# Antibody Fv design against a Pirellulaceae BON domain-containing protein

Target (residues carry no prefix): MIPNPTIDDICRKIETSVQRVASITELRCTNEDGKFVLHGRASSREEALLAGVAARLVPGVQTISSELKVSRS

Starting Fv (heavy chain H: and light chain L:, each numbered sequentially): VH: QVQLQQPGAELVKPGASVKMSCKASGYTFTKGYITWVKQRPGQGLEWIGDIDADDGETNYNEKFKSKATLTVDTSSSTAYMQLRSLTSEDSAVYYCARAEGYDTLETGGYKYWGQGTSVTVSS VL: DIVLTQSPVSLAVSLGQRATISCRASESLLGIFYNDLYWYQQKPGQAPKLLIYRASNLQSGIPARFSGSGSRTDFTLTIHPVEADDVATYYCQQDYSGPVTFGGGTKLEIK

All structures and effects on binding described here were computed by prediction, and none were measured at the bench.

## Heavy and light chain loops

Trial 1 changed H:aspartate 50 to tryptophan in CDR-H2 and L:aspartate 36 to arginine in CDR-L1. The parent, meaning the best design so far, was the starting Fv, whose uncertain placement left its contacts unknown. The variant ranked lower. It also lacked a reliable pose, so contacts offered no explanation.

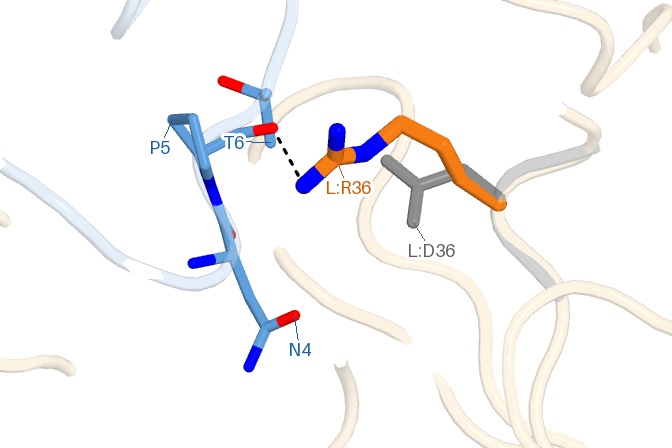
L:aspartate 36 to arginine near target Asn4, Pro5 and Thr6, with the old binder overlaid on the new pose, the old side chain gray, the new orange and the target blue. Each close-up shows one of several predicted models, with close polar atoms joined by dashes; the description keeps to bonds found in a majority of the models.

Trial 2 changed H:threonine 104 to tyrosine (CDR-H3), L:phenylalanine 33 to leucine (CDR-L1) and L:arginine 54 to serine (CDR-L2), none with known partners. Predicted binding was reduced, and the docking stayed too uncertain to say why.

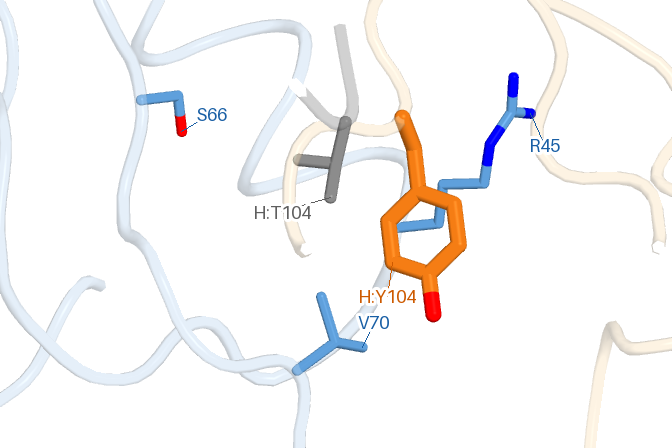
H:threonine 104 to tyrosine, with target Arg45, Ser66 and Val70.

Trial 3 replaced two aromatics whose contacts were unknown: L:tyrosine 34 to serine (CDR-L1) and L:tyrosine 96 to arginine (CDR-L3). The ranking stayed about level, no clear pose emerged, and the parent was kept.

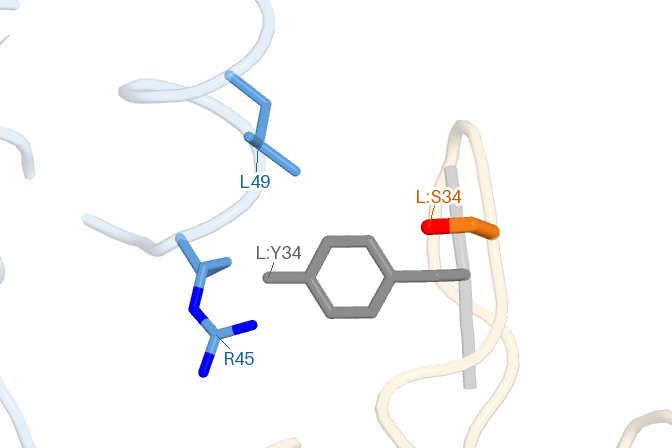
L:tyrosine 34 to serine, with target Arg45 and Leu49.

Trial 4 paired L:phenylalanine 33 to proline with L:tyrosine 96 to glutamine, again without known contacts. Predicted binding was essentially unchanged. With the Fv still unplaced, this said little about either ring.

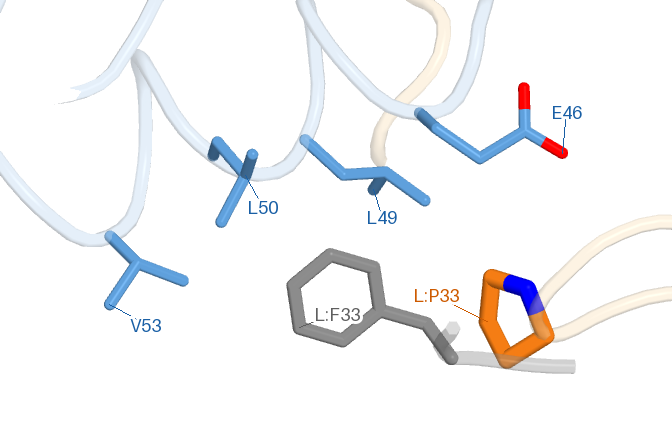
L:phenylalanine 33 to proline, with target Glu46, Leu49, Leu50 and Val53.

Trial 5 changed H:tyrosine 110 to serine (CDR-H3) and L:isoleucine 32 to leucine (CDR-L1), neither with an established partner. The pair was predicted to destabilize the complex, with no dependable pose to suggest a cause.

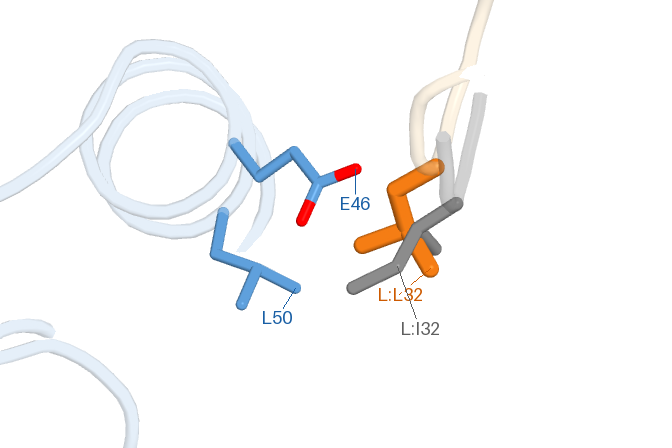
L:isoleucine 32 to leucine, with target Glu46 and Leu50.

## CDR-H2, CDR-H3 and neighboring loops

Trial 6 changed H:aspartate 52 to phenylalanine (CDR-H2) and H:leucine 105 to phenylalanine (CDR-H3), both previously without assignable contacts. The design ranked far higher and became the parent. In a now well-defined pose, H:Phe52 lay against target Lys69, while H:Phe105 covered helix residues Ala48 and Gly52 and strand residues Ile64, Ser65 and Ser66. The small side chains there probably left room for a broad ring, although the two edits' contributions could not be separated.

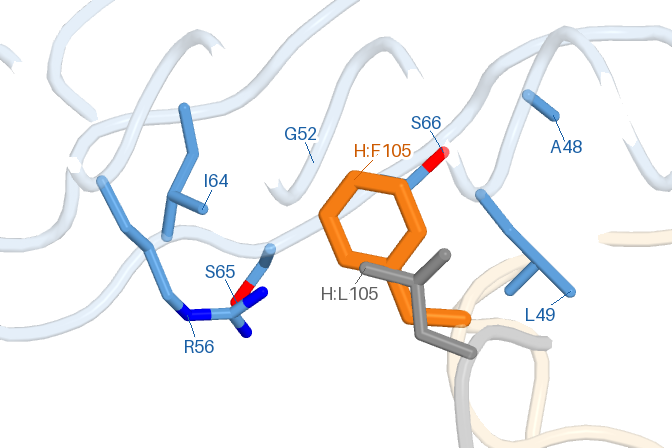
H:leucine 105 to phenylalanine, with target Ala48, Gly52, Ile64, Ser65 and Ser66.

Trial 7 changed H:phenylalanine 52 to leucine and H:phenylalanine 105 to isoleucine, replacing the rings on Lys69 and the helix–strand patch. Predicted binding was reduced. H:Leu52 still met Lys69, and H:Ile105 touched Ala48, Leu49 and Ser66, but H:Tyr33 and H:Asn59 lost their hydrogen bonds to the Val70 backbone. The smaller side chains may have seated the Fv less well.

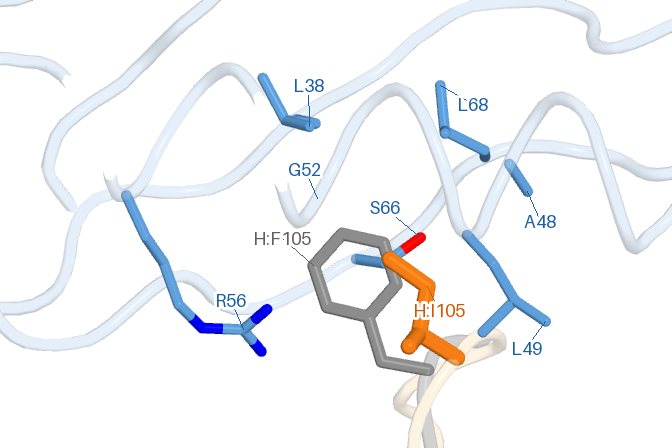
H:phenylalanine 105 to isoleucine, with target Ala48, Leu49, Gly52 and Ser66.

Trial 8 combined H:aspartate 50 to asparagine, H:glutamate 57 to glycine and L:isoleucine 32 to leucine. The two CDR-H2 acids had formed salt bridges, H:Asp50 with Arg72 and H:Glu57 with Arg41 and Lys69, while L:Ile32 had rested on Glu46 and Leu50. The variant ranked far lower and could no longer be placed reliably. Removing two acids that faced basic target loops was a plausible cause.

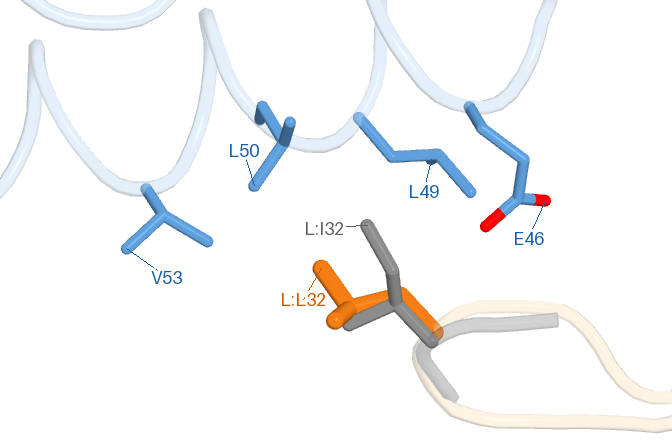
L:isoleucine 32 to leucine near target Glu46 and Leu50, with the variant overlaid on the earlier pose.

Trial 9 changed H:isoleucine 34 to methionine (CDR-H1), H:phenylalanine 52 to aspartate and H:phenylalanine 105 to leucine. H:Ile34 had no lasting target contact, while the rings had covered Lys69 and the helix–strand patch. These edits were predicted to destabilize the complex greatly. H:Asp52 formed a salt bridge with Lys69, but H:Glu57 lost its own, and H:Leu105 reached only Leu49, Gly52 and Ser66. H:Met34 stayed off the target. Another charge beside Lys69 apparently could not replace the aromatic packing.

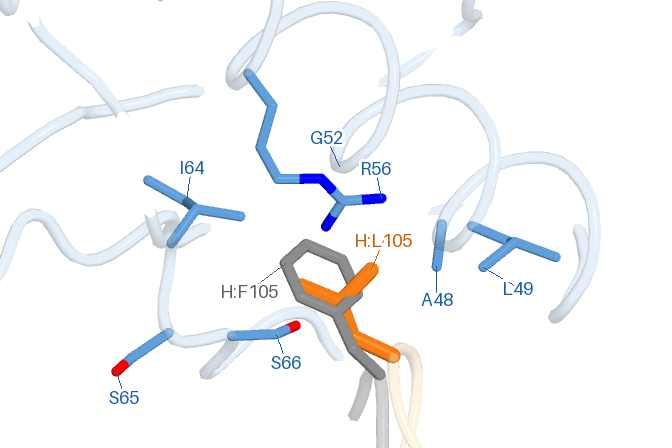
H:phenylalanine 105 to leucine, with target Leu49, Gly52, Ile64 and Ser66.

Trial 10 changed H:glutamate 57 to glutamine and L:phenylalanine 33 to tyrosine. The acid had bridged Arg41 and Lys69, and the ring had lain on Leu49 and Val53. Predicted binding was sharply reduced. Neutral H:Gln57 only grazed its former partners, and L:Tyr33 kept Leu49 alone. Both the missing charge and a hydroxyl brought to a nonpolar helix face could have contributed.

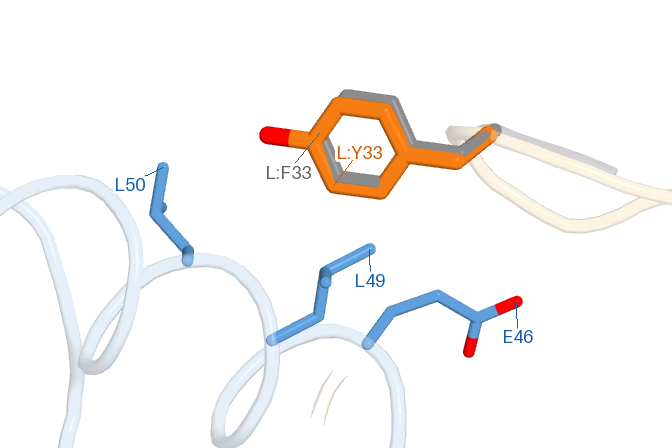
L:phenylalanine 33 to tyrosine near target Glu46, Leu49 and Leu50, with the old binder overlaid on the new pose.

## Charged contacts around the site

Trial 11 changed H:lysine 31 to asparagine (CDR-H1) and H:aspartate 55 to tryptophan (CDR-H2). The lysine had paired with target Glu32 and Glu67, and the aspartate with Lys69. This design ranked far below the parent, and its pose became uncertain. Losing complementary charges at both places probably mattered, as might the tryptophan's bulk.

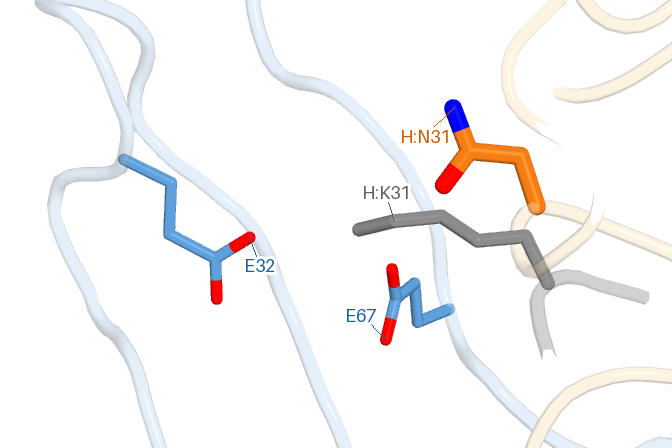
H:lysine 31 to asparagine, with target Glu32 and Glu67.

Trial 12 changed H:aspartate 103 to lysine (CDR-H3) and L:tyrosine 96 to histidine. H:Asp103 had touched Ser65 and hydrogen-bonded to the Ser66 backbone, while L:Tyr96 had leaned on Glu46. The pair was predicted to destabilize the complex. H:Lys103 merely brushed the serines, L:His96 held no persistent contact, and a hydrogen bond from H:Thr104 to Ser66 disappeared. Unlike aspartate, a lysine side chain cannot accept a hydrogen bond, which may have loosened the hold on the strand.

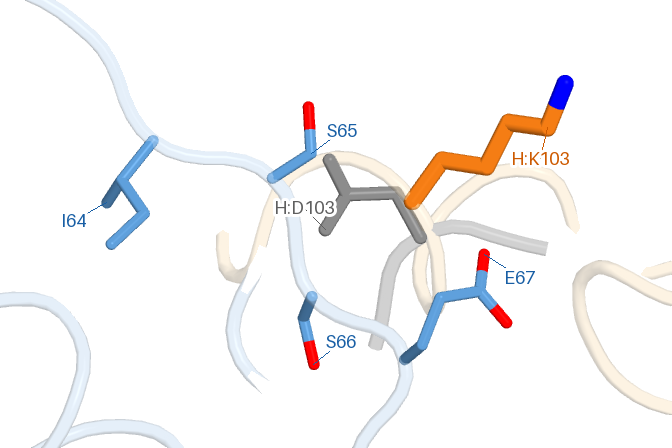
H:aspartate 103 to lysine, with target Ile64, Ser65, Ser66 and Glu67.

Trial 13 changed H:glutamate 57 to aspartate and L:valine 100 to isoleucine (CDR-L3). The glutamate had bridged Arg41 and Lys69, and the valine had scarcely reached Arg72. Predicted binding was improved, and both edits were carried forward. H:Asp57 retained both salt bridges, while L:Ile100 packed against Arg72. The shorter acid may have given up less flexibility on binding, and the extra carbon may have filled a gap.

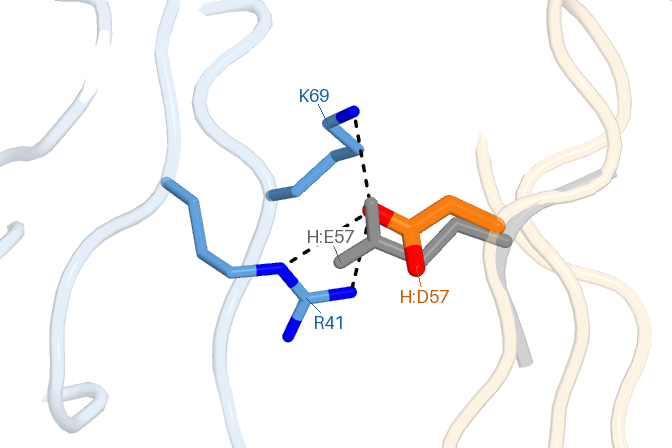
H:glutamate 57 to aspartate, with target Arg41 and Lys69.

## The target helix and adjoining strand

Trial 14 changed H:phenylalanine 52 to tryptophan, H:threonine 104 to isoleucine and L:aspartate 95 to glutamate (CDR-L3). H:Phe52 had touched Lys69, H:Thr104 had hydrogen-bonded to Ser66 and the Leu68 backbone, and L:Asp95 had bridged Arg45 and Arg72. Together the edits were predicted to stabilize the complex, giving a new parent.

H:Trp52 spread over Glu67, Leu68 and Lys69. H:Ile104 gave up the side-chain hydrogen bonds but kept the backbone bond to Ser66 and packed against Ala48 and Leu49, while H:Phe105 shifted toward Val53. L:Glu95 kept both bridges, and H:Asp103 gained one with Arg56. Broader nonpolar contact was a likely benefit, though no edit was tested alone.

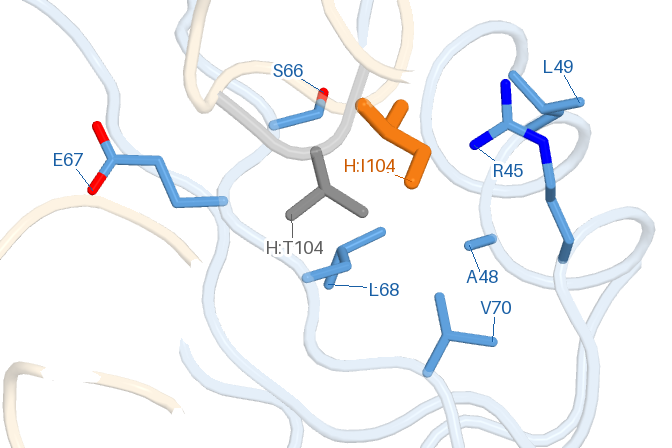
H:threonine 104 to isoleucine, with target Ala48, Leu49, Ser66 and Leu68.

Trial 15 changed H:tyrosine 33 to leucine (CDR-H1) and H:phenylalanine 105 to glutamate. The tyrosine had contacted Lys69 and the Val70 backbone, and the phenylalanine had covered Leu49, Gly52, Val53 and Arg56. The variant ranked lower. H:Leu33 fell out of contact, and H:Glu105 formed a salt bridge with Arg56 but left Gly52 and Val53. That bridge seemingly did not repay the loss of two rings and the tyrosine's hydrogen bond.

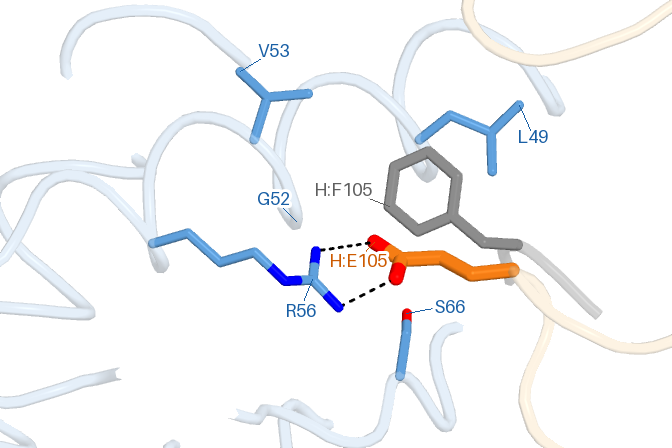
H:phenylalanine 105 to glutamate, with target Leu49, Gly52, Val53 and Arg56.

Trial 16 changed L:glutamate 95 to aspartate and L:tyrosine 96 to arginine. L:Glu95 had paired with Arg45 and Arg72, and L:Tyr96 had touched Glu46. Predicted binding was about unchanged, so the parent stayed. L:Asp95 maintained both bridges, and L:Arg96 added one to Glu46. Either acid seemed adequate, and the new ion pair may simply have offset the lost ring contact.

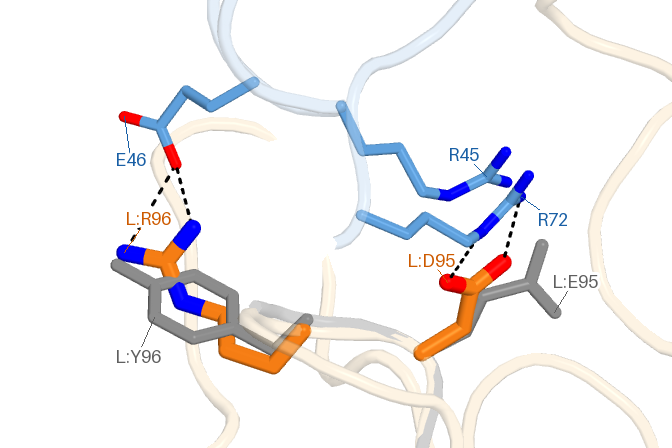
L:glutamate 95 to aspartate and L:tyrosine 96 to arginine, with target Arg45, Glu46 and Arg72.

Trial 17 changed H:tryptophan 52 to phenylalanine and H:isoleucine 104 to tyrosine. The tryptophan had spanned Glu67 to Lys69, and the isoleucine had contacted Ala48, Leu49 and the Ser66 backbone. The complex was predicted to be destabilized. H:Phe52 missed Leu68, while H:Tyr104 moved to Gly52 and Ile64 and lost the backbone bond. Tyrosine, also part of a lower-ranked variant in trial 2, was perhaps too large here.

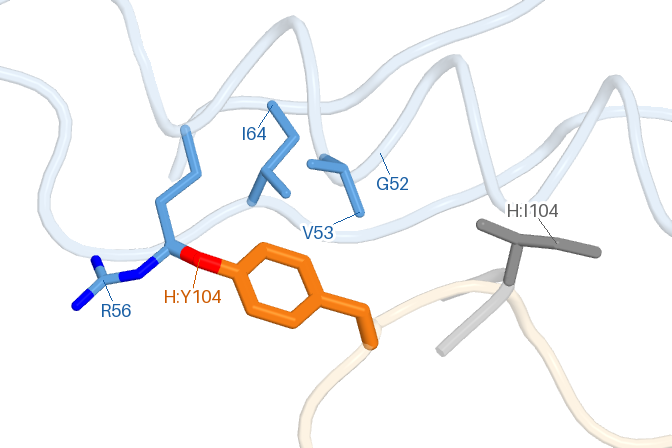
H:isoleucine 104 to tyrosine near target Gly52 and Ile64, with the old binder overlaid on the new pose.

Trial 18 changed H:phenylalanine 105 to glycine and L:phenylalanine 33 to tyrosine. Both rings had covered Leu49 and Val53, with H:Phe105 also reaching Gly52 and Arg56, and L:Phe33 reaching Leu50. Predicted binding was greatly reduced. H:Gly105 made no sustained contact, and L:Tyr33 moved to Glu46. Stripping both rings from the helix's nonpolar face was the likely cause.

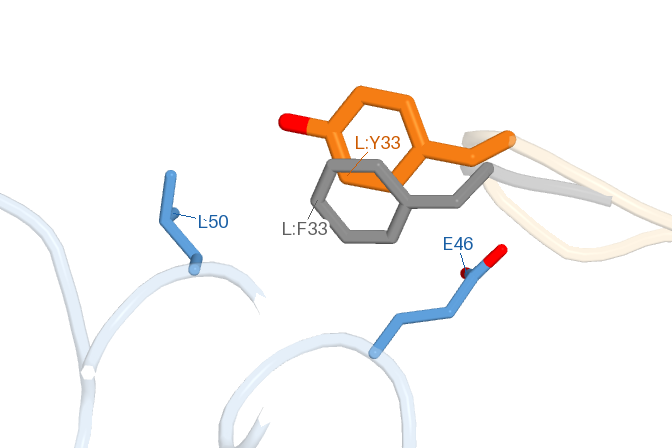
L:phenylalanine 33 to tyrosine near target Glu46 and Leu50, with the old binder overlaid on the new pose.

## The whole interface

The best design came from trial 14 and ranked far higher than the start, with a confidently modelled interface. It carried H:Trp52, H:Asp57, H:Ile104, H:Phe105, L:Glu95 and L:Ile100.

Final Fv: VH: QVQLQQPGAELVKPGASVKMSCKASGYTFTKGYITWVKQRPGQGLEWIGDIWADDGDTNYNEKFKSKATLTVDTSSSTAYMQLRSLTSEDSAVYYCARAEGYDIFETGGYKYWGQGTSVTVSS VL: DIVLTQSPVSLAVSLGQRATISCRASESLLGIFYNDLYWYQQKPGQAPKLLIYRASNLQSGIPARFSGSGSRTDFTLTIHPVEADDVATYYCQQEYSGPITFGGGTKLEIK

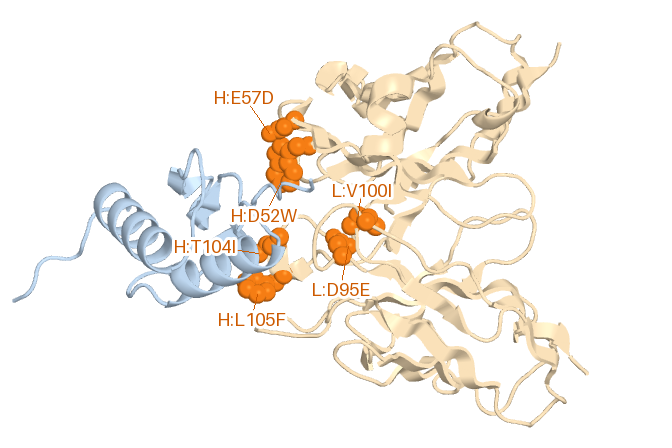
The final complex, with the target pale blue, the binder pale orange and side chains that differ from the start as orange spheres.

The predictions favored nonpolar cover for the target helix from Ala48 to Val53: phenylalanines at H:105 and L:33, and isoleucine at H:104, whose backbone bonded to Ser66. Along target Glu67 to Val70, they favored a large aromatic at H:52 and tyrosine at H:33.

Around this packing, they favored complementary charges. Acids at H:50, H:55, H:57 and L:95 met target Arg41, Arg45, Lys69 and Arg72, with L:Ile100 also against Arg72. H:Asp103 served Arg56 and the Ser66 backbone, and H:Lys31 paired with Glu32 and Glu67.

Predicted binding suffered in variants that neutralized or reversed these charges, replaced the ring at H:105, shrank the one at H:52, or put tyrosine at H:104 or L:33. Trading an aromatic contact for another salt bridge brought no predicted gain. Because edits always came in groups, these preferences remained inferences.